Editing an antibody against an ESAT-6-like protein

The target is an ESAT-6-like protein from Micrococcales: MSAVFSVDTERISAASADIGHISAEIETQVAAMMGRLTALQDAWQGSASAGFQGVMSQWRGTQSQVRESLESVNRLLQQAGVQYADTEQANTAMFR

The starting antibody Fv, numbered sequentially along each chain: VH: EVQLVESGGGLVQPGGSLRLSCAASGFTLSSYLIHWVRQAPGKGLEWVGLIYPGFGGTIYDPKFQDRATISADNSKNTAYLQMNSLRAEDTAVYYCARFDWEGNDYWGQGTLVTVSS VL: DIQMTQSPSSLSASVGDRVTITCRASRDIGNVVNWYQQKPGKAPKVLIYYAKLLEEGVPSRFSGSGSGTDYTLTISSLQPEDFATYYCLQSYKFPFTFGQGTKVEIK

Modelled complex:
């Protein structure tokens, strides 16, 4: 019982850490895309420059939405971890 | 206002361990990547690693991966850098930082770690 | 790992001089380069991000240029407050790496 609970808790923690690692990589890929777009800024003239600023603003909004979604995933992972721990504790008390 | 404050530096003997703190205010730590950067006296800046505190995910420069542990306590809005098996070359000012992809970086003032017998 | 080779390691200049500092990456880093200024006893301060975008509040005498592997920070007319050490940072790929720094000193 205790060993099985410990393994499942470790799997939940490992999954959360993997998502955190992936999320850091997503931020570096957004940076890479922003760097490429900024490199093109000198080629854009007049009203095209305003369009570029609109694209930049849109990407800022997209990043905020990604962070909100990741925070929602994190809340679900934390809730699952607590529920699993409570269930294991109740099972242990039942057999004592 | 966004602020980061490092603490926990001091004098440590070779082979010892130390845990540094990075207290954040003006923002929720768990929503941002928090980086650790160090600078030996008279030397350049060196990236140590990062944490995504909401998830606990970490990434390290391989040079530190077997001796450093980055962690966070979101209820205290604080990140930590644990360094073990310290050597003289680990003597440095240690900074925590938040690198925003829009160019708005936030750095603490740093905390000095001195490894000397 | 991506190496950032910064040059020169130091230079002496007078107020009003044009100063250029270069960083070369060991591979294409797609303009994901920041430039930092650091004064003794202080944390680094970002001047330029994404190779050429000026941080808010940074004087227009600072500019960044370059692409691919070669990047340059230029100070068009050096001021007394610009005597400091300058670093480039690539944040294109982990691990993040800094150039070794360029100390700008009074001639």
């Amino acid at each position: 019982m205790s060993a099985v609970f410990s393994v499942d808790t470790e799997r939940i923690s490992a999954a959360s850490a993997d998502i955190g690692h992936i999320s850091a990589e997503i931020e570096t890929q957004v940076a890479a895309m922003m760097g490429r777009l900024t490199a093109l800024q000198d080629a854009w003239q007049g009203s095209a420059s305003a369009g570029f600023q609109g694209v930049m603003s849109q990407w800022r909004g997209t990043q905020s939405q990604v962070r909100e979604s990741l925070e929602s995933v994190n809340r679900l992972l934390q809730q699952a971890g607590v529920q699993y721990a409570d269930t294991e504790q109740a099972n242990t008390a039942m057999f004592r | 206002e966004v602020q980061l404050v490092e603490s926990g530096g001091g004098l440590v003997q070779p082979g010892g361990s130390l845990r540094l703190s990075c207290a954040a205010s003006g923002f929720t730590l768990s929503s941002y990547l928090i980086h650790w950067v160090r600078q030996a006296p008279g030397k350049g800046l060196e990236w140590v690693g990062l944490i995504y505190p909401g998830f606990g995910g970490t990434i390290y420069d391989p040079k530190f991966q077997d001796r450093a542990t980055i962690s966070a306590d979101n209820s205290k809005n604080t990140a930590y850098l644990q360094m073990n098996s310290l050597r003289a070359e680990d003597t440095a000012v240690y900074y925590c930082a938040r690198f925003d992809w829009e160019g708005n970086d936030y750095w603490g003032q740093g905390t000095l770690v001195t490894v000397s017998s | 790992d991506i190496q950032m080779t910064q040059s020169p390691s130091s230079l002496s200049a007078s107020v009003g001089d044009r100063v250029t500092i270069t960083c070369r990456a060991s591979r294409d880093i797609g303009n994901v380069v920041n430039w930092y200024q650091q004064k003794p006893g202080k944390a680094p301060k970002v001047l330029i991000y994404y190779a050429k975008l000026l941080e808010e509040g940074v004087p227009s005498r600072f500019s960044g240029s370059g692409s691919g592997t070669d990047y340059t920070l230029t100070i068009s007319s050096l001021q007394p407050e610009d005597f400091a050490t300058y670093y480039c940072l690539q944040s294109y790929k982990f691990p993040f790496t800094f150039g070794q720094g360029t100390k700008v000193e009074i001639k």

Every structure and binding verdict here comes from computation, not from experiment.

The first variant, heavy Y52I + light Y50F + light F94V, is a far poorer predicted binder than the starting design, which remains the baseline. Originally, heavy Tyr52 rests against target Ser23, light Tyr50 covers target Ala31, Met34, Gly35 and Thr38, and light Phe94 meets target Ala24, Glu25 and Thr28. Removing two rings and a hydroxyl may cost too much contact, but the model cannot place this variant reliably.

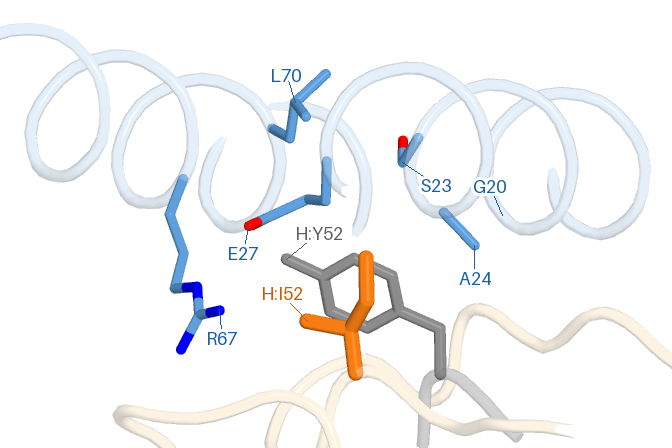
Heavy Y52I near target Ser23, Ala24 and Glu27, with the old side chain gray, the new one orange and the target blue. In every panel, a dashed line is a polar contact in that particular model; a bond that most other predictions lack is treated as absent in the text.

Heavy L50Q is far inferior by the score and is dropped. This CDR-H2 leucine only grazes target Ala24, yet with glutamine no dependable complex emerges. The contacts do not explain the loss, though a polar amide might unsettle the packing beneath the binding loops.

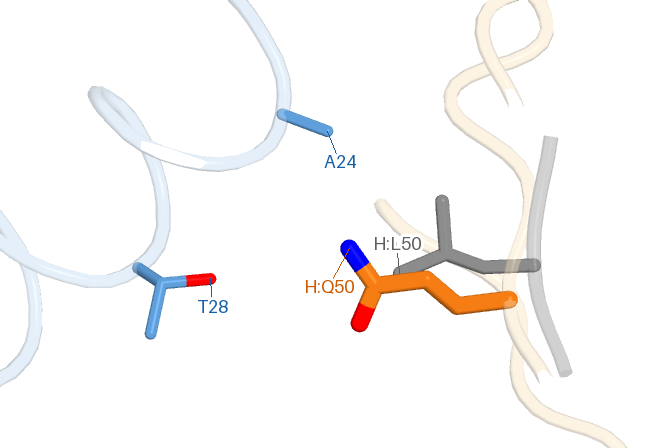
Heavy L50Q beside target Ala24 and Thr28.

Heavy G57M + light N31F is predicted to improve binding and becomes the baseline. In CDR-H2, glycine hardly reaches target Ala17, Gly20 and His21, whereas methionine lies against them. Small residues leave room on a helix surface, which a flexible nonpolar chain can plausibly fill. In CDR-L1, phenylalanine keeps the asparagine's contacts with target Gly35 and Ala39 and adds Arg36, although light Asp28 loses its salt bridge to that arginine. The gain belongs to the pair of edits.

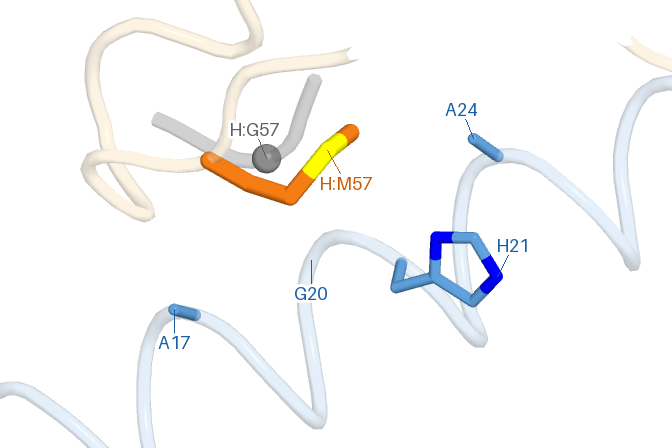
Heavy G57M with target Ala17, Gly20 and His21.

With heavy S30T + heavy L33T + light F96P, the antibody is less likely to bind, by the model, so the baseline stands. Heavy Thr30 keeps the serine's backbone hydrogen bond to target Asn74 but only touches target Gln78, where serine made a hydrogen bond. The shorter, more polar heavy Thr33 loses the leucine's contact with target Ala24. Neither residue at light 96 touches the target steadily, so the CDR-H1 losses are the more visible explanation.

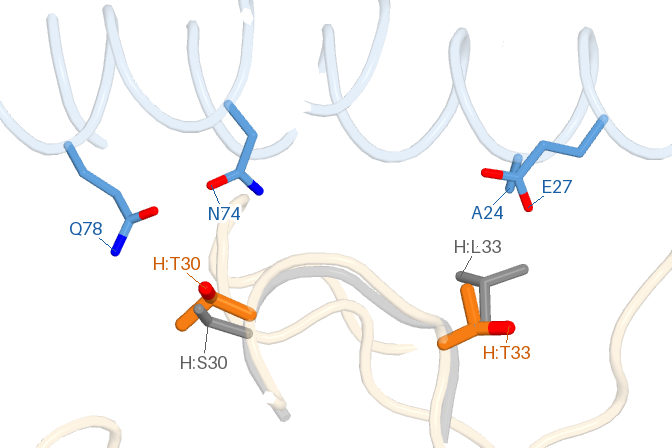
Heavy S30T + heavy L33T near target Ala24, Asn74 and Gln78.

Heavy F55L + heavy M57G gives a poorer predicted binder and is set aside. Heavy Phe55 in CDR-H2 spans two helical stretches of the target, touching Ser16, Ile19, Gly20 and Ser23 on one and Val73, Asn74 and Leu77 on the other, while its backbone hydrogen-bonds to Ser16 and Ala17. Leucine retains only Gly20, and the restored glycine gives up most of the methionine's contact. This largely nonpolar patch seems to need bulk.

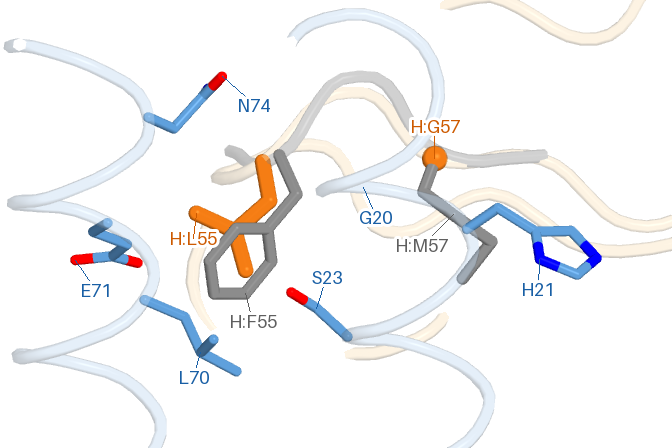
Heavy F55L + heavy M57G near target Gly20, His21 and Asn74, with the old binder laid onto the new pose.

Heavy S30N + heavy Y52H + light F94S is predicted to impair binding severely, and the baseline is unchanged. The edits replace a serine bonded to target Asn74 and Gln78, a tyrosine against target Gly20 and Ser23, and a CDR-L3 phenylalanine against target Ala24. Smaller, more polar substitutes may cover that surface poorly, but the modelled complex is too uncertain to tell.

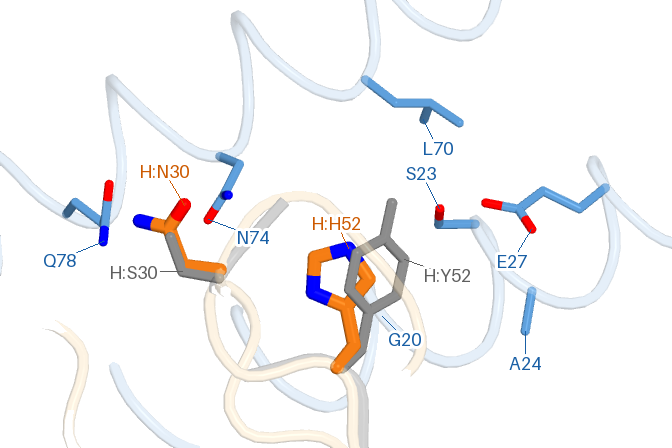
Heavy Y52H + heavy S30N with target Gly20, Ser23, Asn74 and Gln78.

Heavy S30N + heavy Y52F + heavy G54Y is inferior by the score and is not kept. Where glycine made little contact, heavy Tyr54 lies along target Glu71, Asn74 and Arg75 and forms hydrogen bonds there. However, heavy Asn30 loses the serine's bonds, heavy Phe52 trades target Gly20 and Ser23 for Arg67, and heavy Phe55 leaves target Val73 and Leu77. The new contacts apparently fail to repay those they displace.

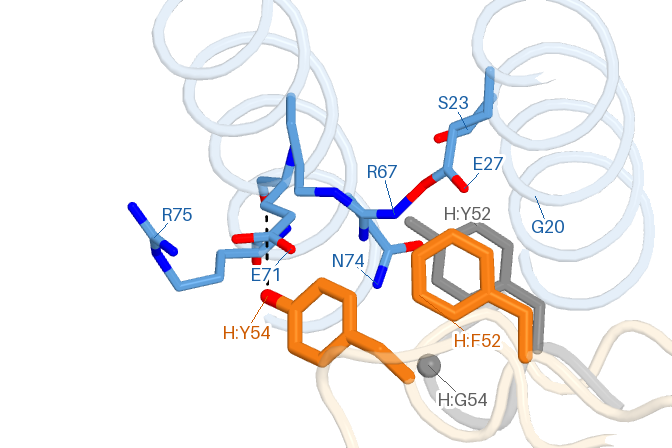
Heavy Y52F + heavy G54Y among target Ser23, Arg67, Glu71, Asn74 and Arg75.

Heavy S31T + heavy Y32R + light F31T is a better predicted binder, and all three edits enter the baseline. In CDR-H1, Thr31 keeps the contact with target Glu71, and Arg32 adds a salt bridge to that glutamate. Like the tyrosine before it, Arg32 lies against target Arg67, now at the price of neighbouring positive charges. Light Thr31 covers less than phenylalanine but hydrogen-bonds to the backbone of target Gly35, and light Asp28 regains its salt bridge with target Arg36. Better polar pairing is a plausible cause, though no edit is tested alone.

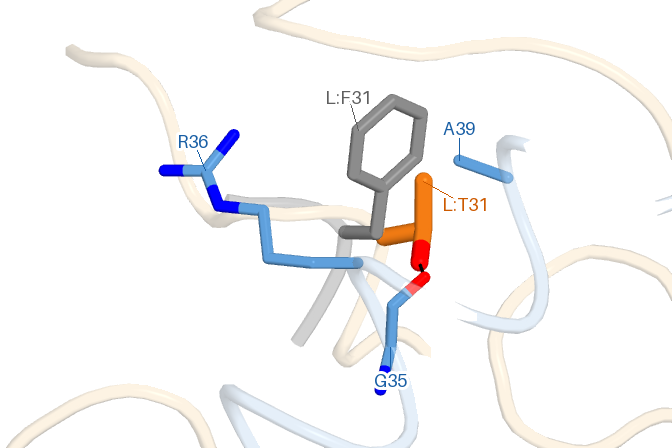
Light F31T beside target Gly35, Arg36 and Ala39.

Heavy Y52G + heavy G54R is much less likely to bind, by the model, and is discarded. Heavy Tyr52 now sits against target Ser23 and Ala24 and hydrogen-bonds to target Glu27, none of which a side-chain-free glycine could reproduce. Arginine adds bulk and charge where heavy Gly54 skims target Ser16, Asn74 and Gln78. Either edit could be responsible, since no trustworthy arrangement is found.

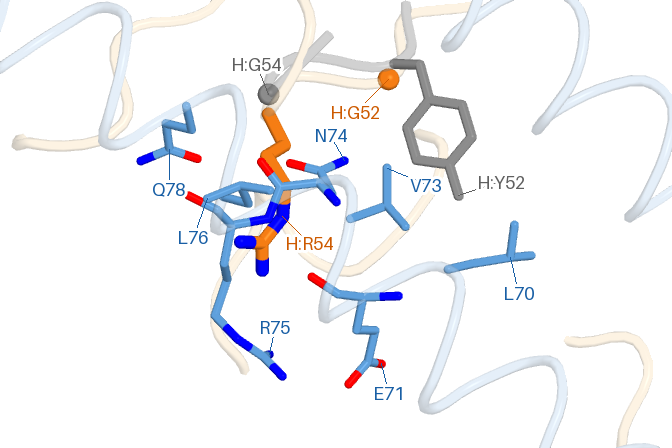
Heavy Y52G + heavy G54R near target Glu71, Asn74 and Gln78, with the variant laid onto the earlier design's pose.

Light G30A is superior by the score and is carried forward. The CDR-L1 glycine only brushes target Ala32, Gly35 and Arg36, while alanine settles against Ala32 and Arg36. Light Phe96 also gains contact with target Thr28. Here a single edit earns the credit: the added methyl probably fills a small gap, and it may also stiffen the loop.

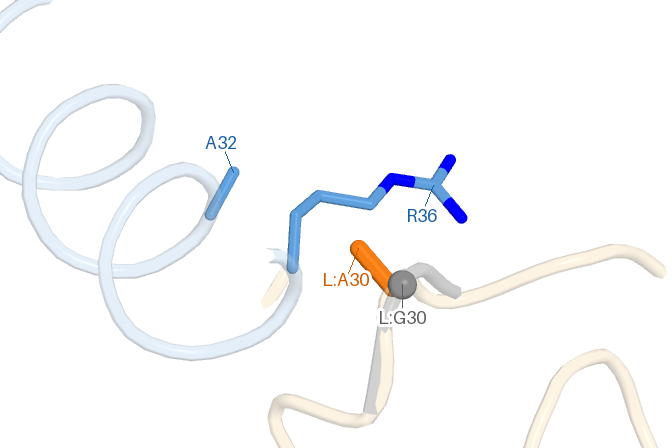
Light G30A against target Ala32 and Arg36.

Heavy T28S leaves predicted binding essentially unchanged, so the baseline keeps threonine. This CDR-H1 residue is at the rim, just within reach of target Arg75, and serine makes no lasting contact. The missing methyl seems to matter little.

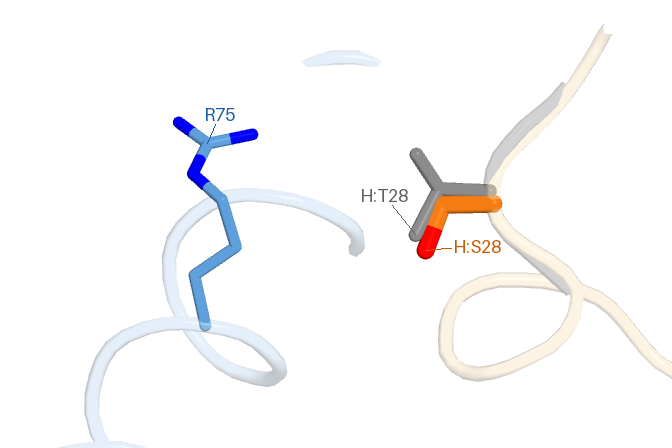
Heavy T28S near target Arg75.

Heavy F55L + heavy M57L is predicted to impair binding and is not adopted. Heavy Leu55 holds target Gly20, Asn74 and Leu77 but loses Ile19, Ser23, Val73 and the backbone hydrogen bonds. Heavy Leu57 keeps target Gly20 and His21 but misses Ala17. Both substitutes are hydrophobic, which suggests that shape and reach matter as well.

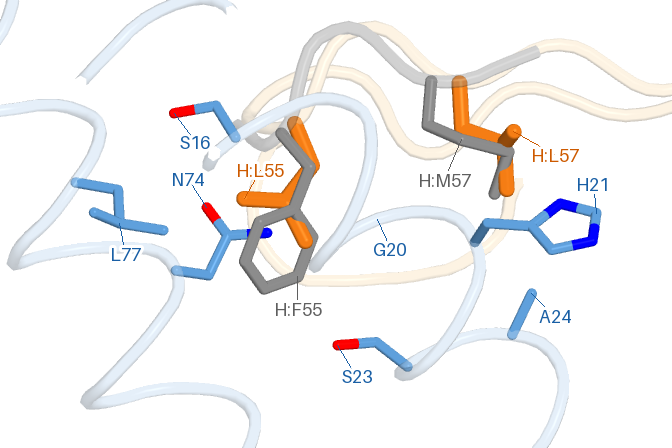
Heavy F55L + heavy M57L with target Gly20, His21, Asn74 and Leu77.

Heavy F55L + heavy M57G + heavy W101Y makes a far poorer predicted binder, leaving the baseline in place. The CDR-H2 edits again thin the contact around target Gly20. In CDR-H3, Trp101 bridges target Glu27, Val30 and Ala31 on one side and Gln63, Val66 and Arg67 on the other, hydrogen-bonding to the Glu27 backbone. Tyrosine keeps only Gln63 and Arg67. The same CDR-H2 pair cost less on an earlier baseline, hinting that the smaller ring adds to the damage.

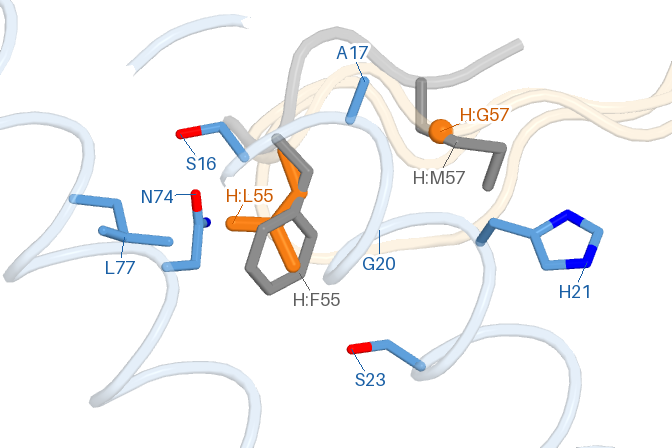
Heavy F55L + heavy M57G near target Ala17, Gly20, His21 and Leu77.

By the score, heavy L33V + light K52Y is far inferior, and it is dropped. Valine falls short of target Ala24 and Glu27, which heavy Leu33 reached. In CDR-L2, Lys52 forms a salt bridge with target Asp42 and a hydrogen bond to the backbone of target Thr38; the uncharged tyrosine loses both and merely touches target Ala39. A new salt bridge between heavy Glu102 and target Arg67 evidently does not compensate.

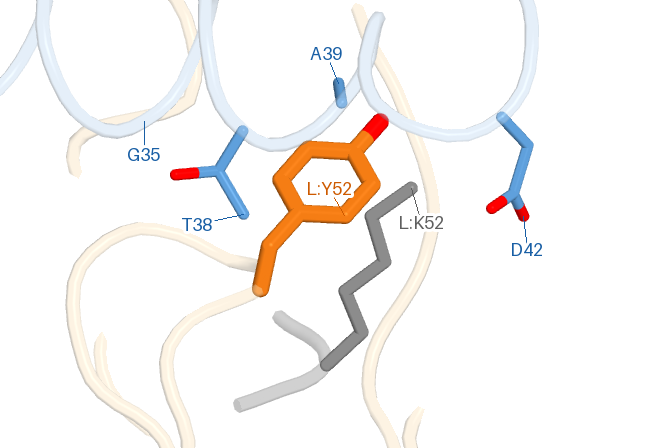
Light K52Y beside target Thr38, Ala39 and Asp42.

The model rates heavy W101D + light A30Q much less likely to bind, so neither edit is kept. Aspartate puts a small, charged group where tryptophan covered target Val30, Ala31 and Val66, close to the like charge of target Glu27. Glutamine may crowd the space that alanine fills by target Ala32 and Arg36. These remain inferences, as the variant has no credible docked structure.

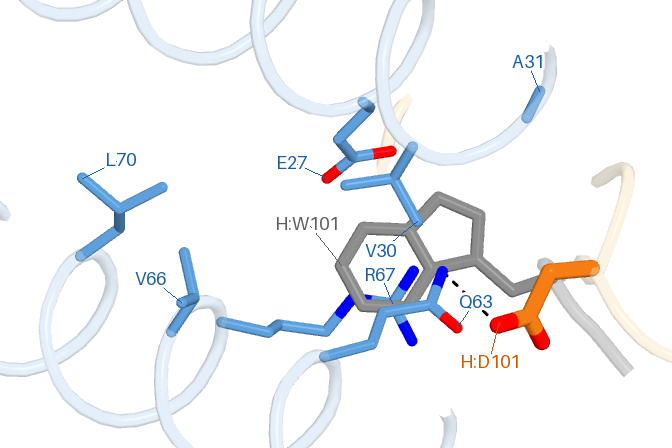
Heavy W101D among target Glu27, Val30, Ala31 and Val66.

Heavy T31Q + heavy W101T + light D28E is predicted to impair binding greatly, and the baseline holds. Heavy Gln31 keeps target Glu71 but loses the threonine's contacts with Asn74 and Arg75. Heavy Thr101 offers only a backbone hydrogen bond to target Gln63. Light Glu28 preserves the salt bridge to target Arg36, so the lost tryptophan surface is the likeliest cause.

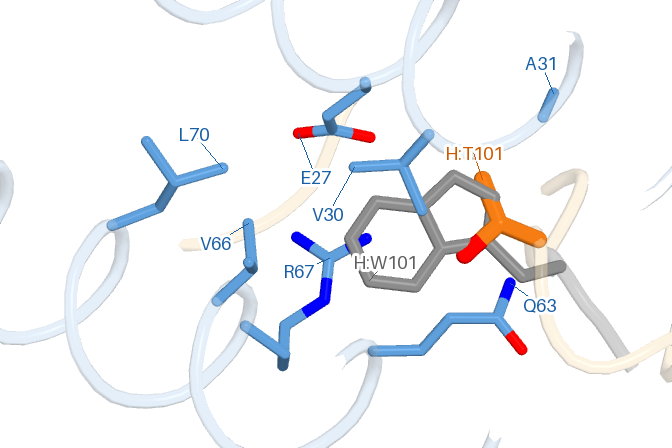
Heavy W101T with target Val30, Gln63, Val66 and Arg67.

Heavy R32A + light Y50K + light S91V is a much poorer predicted binder and is also set aside. Alanine cannot form the salt bridge from heavy Arg32 to target Glu71. Lysine replaces the flat CDR-L2 ring over target Ala31, Met34, Gly35 and Thr38 with a flexible, charged chain. Valine adds bulk where light Ser91 scarcely meets target Thr28. With the binding geometry unresolved, the effects cannot be separated.

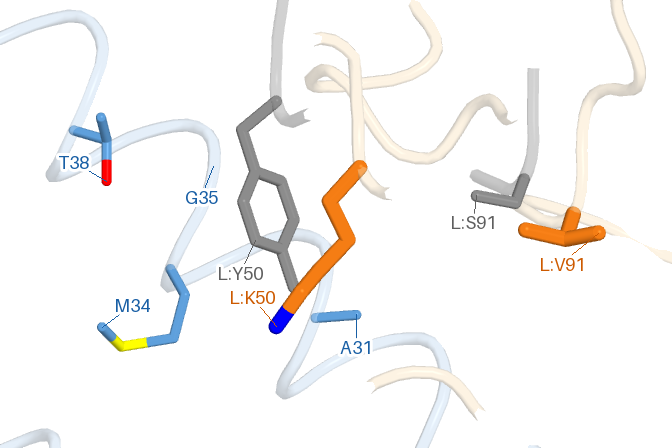
Light Y50K + light S91V near target Ala31, Met34, Gly35 and Thr38.

The best design carries heavy S31T + heavy Y32R + heavy G57M + light G30A + light N31T. It has a confidently modelled interface and is a far better predicted binder than the start.

Its sequence is: VH: EVQLVESGGGLVQPGGSLRLSCAASGFTLSTRLIHWVRQAPGKGLEWVGLIYPGFGMTIYDPKFQDRATISADNSKNTAYLQMNSLRAEDTAVYYCARFDWEGNDYWGQGTLVTVSS VL: DIQMTQSPSSLSASVGDRVTITCRASRDIATVVNWYQQKPGKAPKVLIYYAKLLEEGVPSRFSGSGSGTDYTLTISSLQPEDFATYYCLQSYKFPFTFGQGTKVEIK

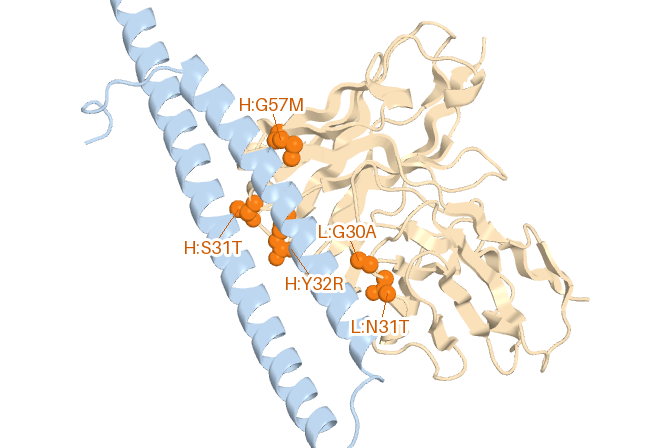
The whole final complex, with the target pale blue, the binder pale orange and the side chains that differ from the start as orange spheres.

For this target, the predictions favor broad aromatic side chains along the helices: heavy Trp101 between target Val30 and Val66, heavy Phe55 between target Ile19 and Leu77, heavy Tyr52 by target Ser23 and Glu27, and light Tyr50 over target Met34 and Gly35. Around them, they favor nonpolar residues sized to the gap, with methionine at heavy 57, leucine at heavy 33 and alanine at light 30.

At the edges, the favored design pairs heavy Arg32 with target Glu71, light Asp28 with target Arg36, and light Lys52 with target Asp42. Small hydroxyl-bearing residues suit heavy 30, heavy 31 and light 31, while heavy 28 accepts serine or threonine. The predictions argue against shrinking or charging those central aromatics, shortening heavy Leu33, putting glutamine at heavy 50, or giving up established contacts for new ones. Most of these preferences come from combined edits, and only light G30A shows a predicted gain on its own.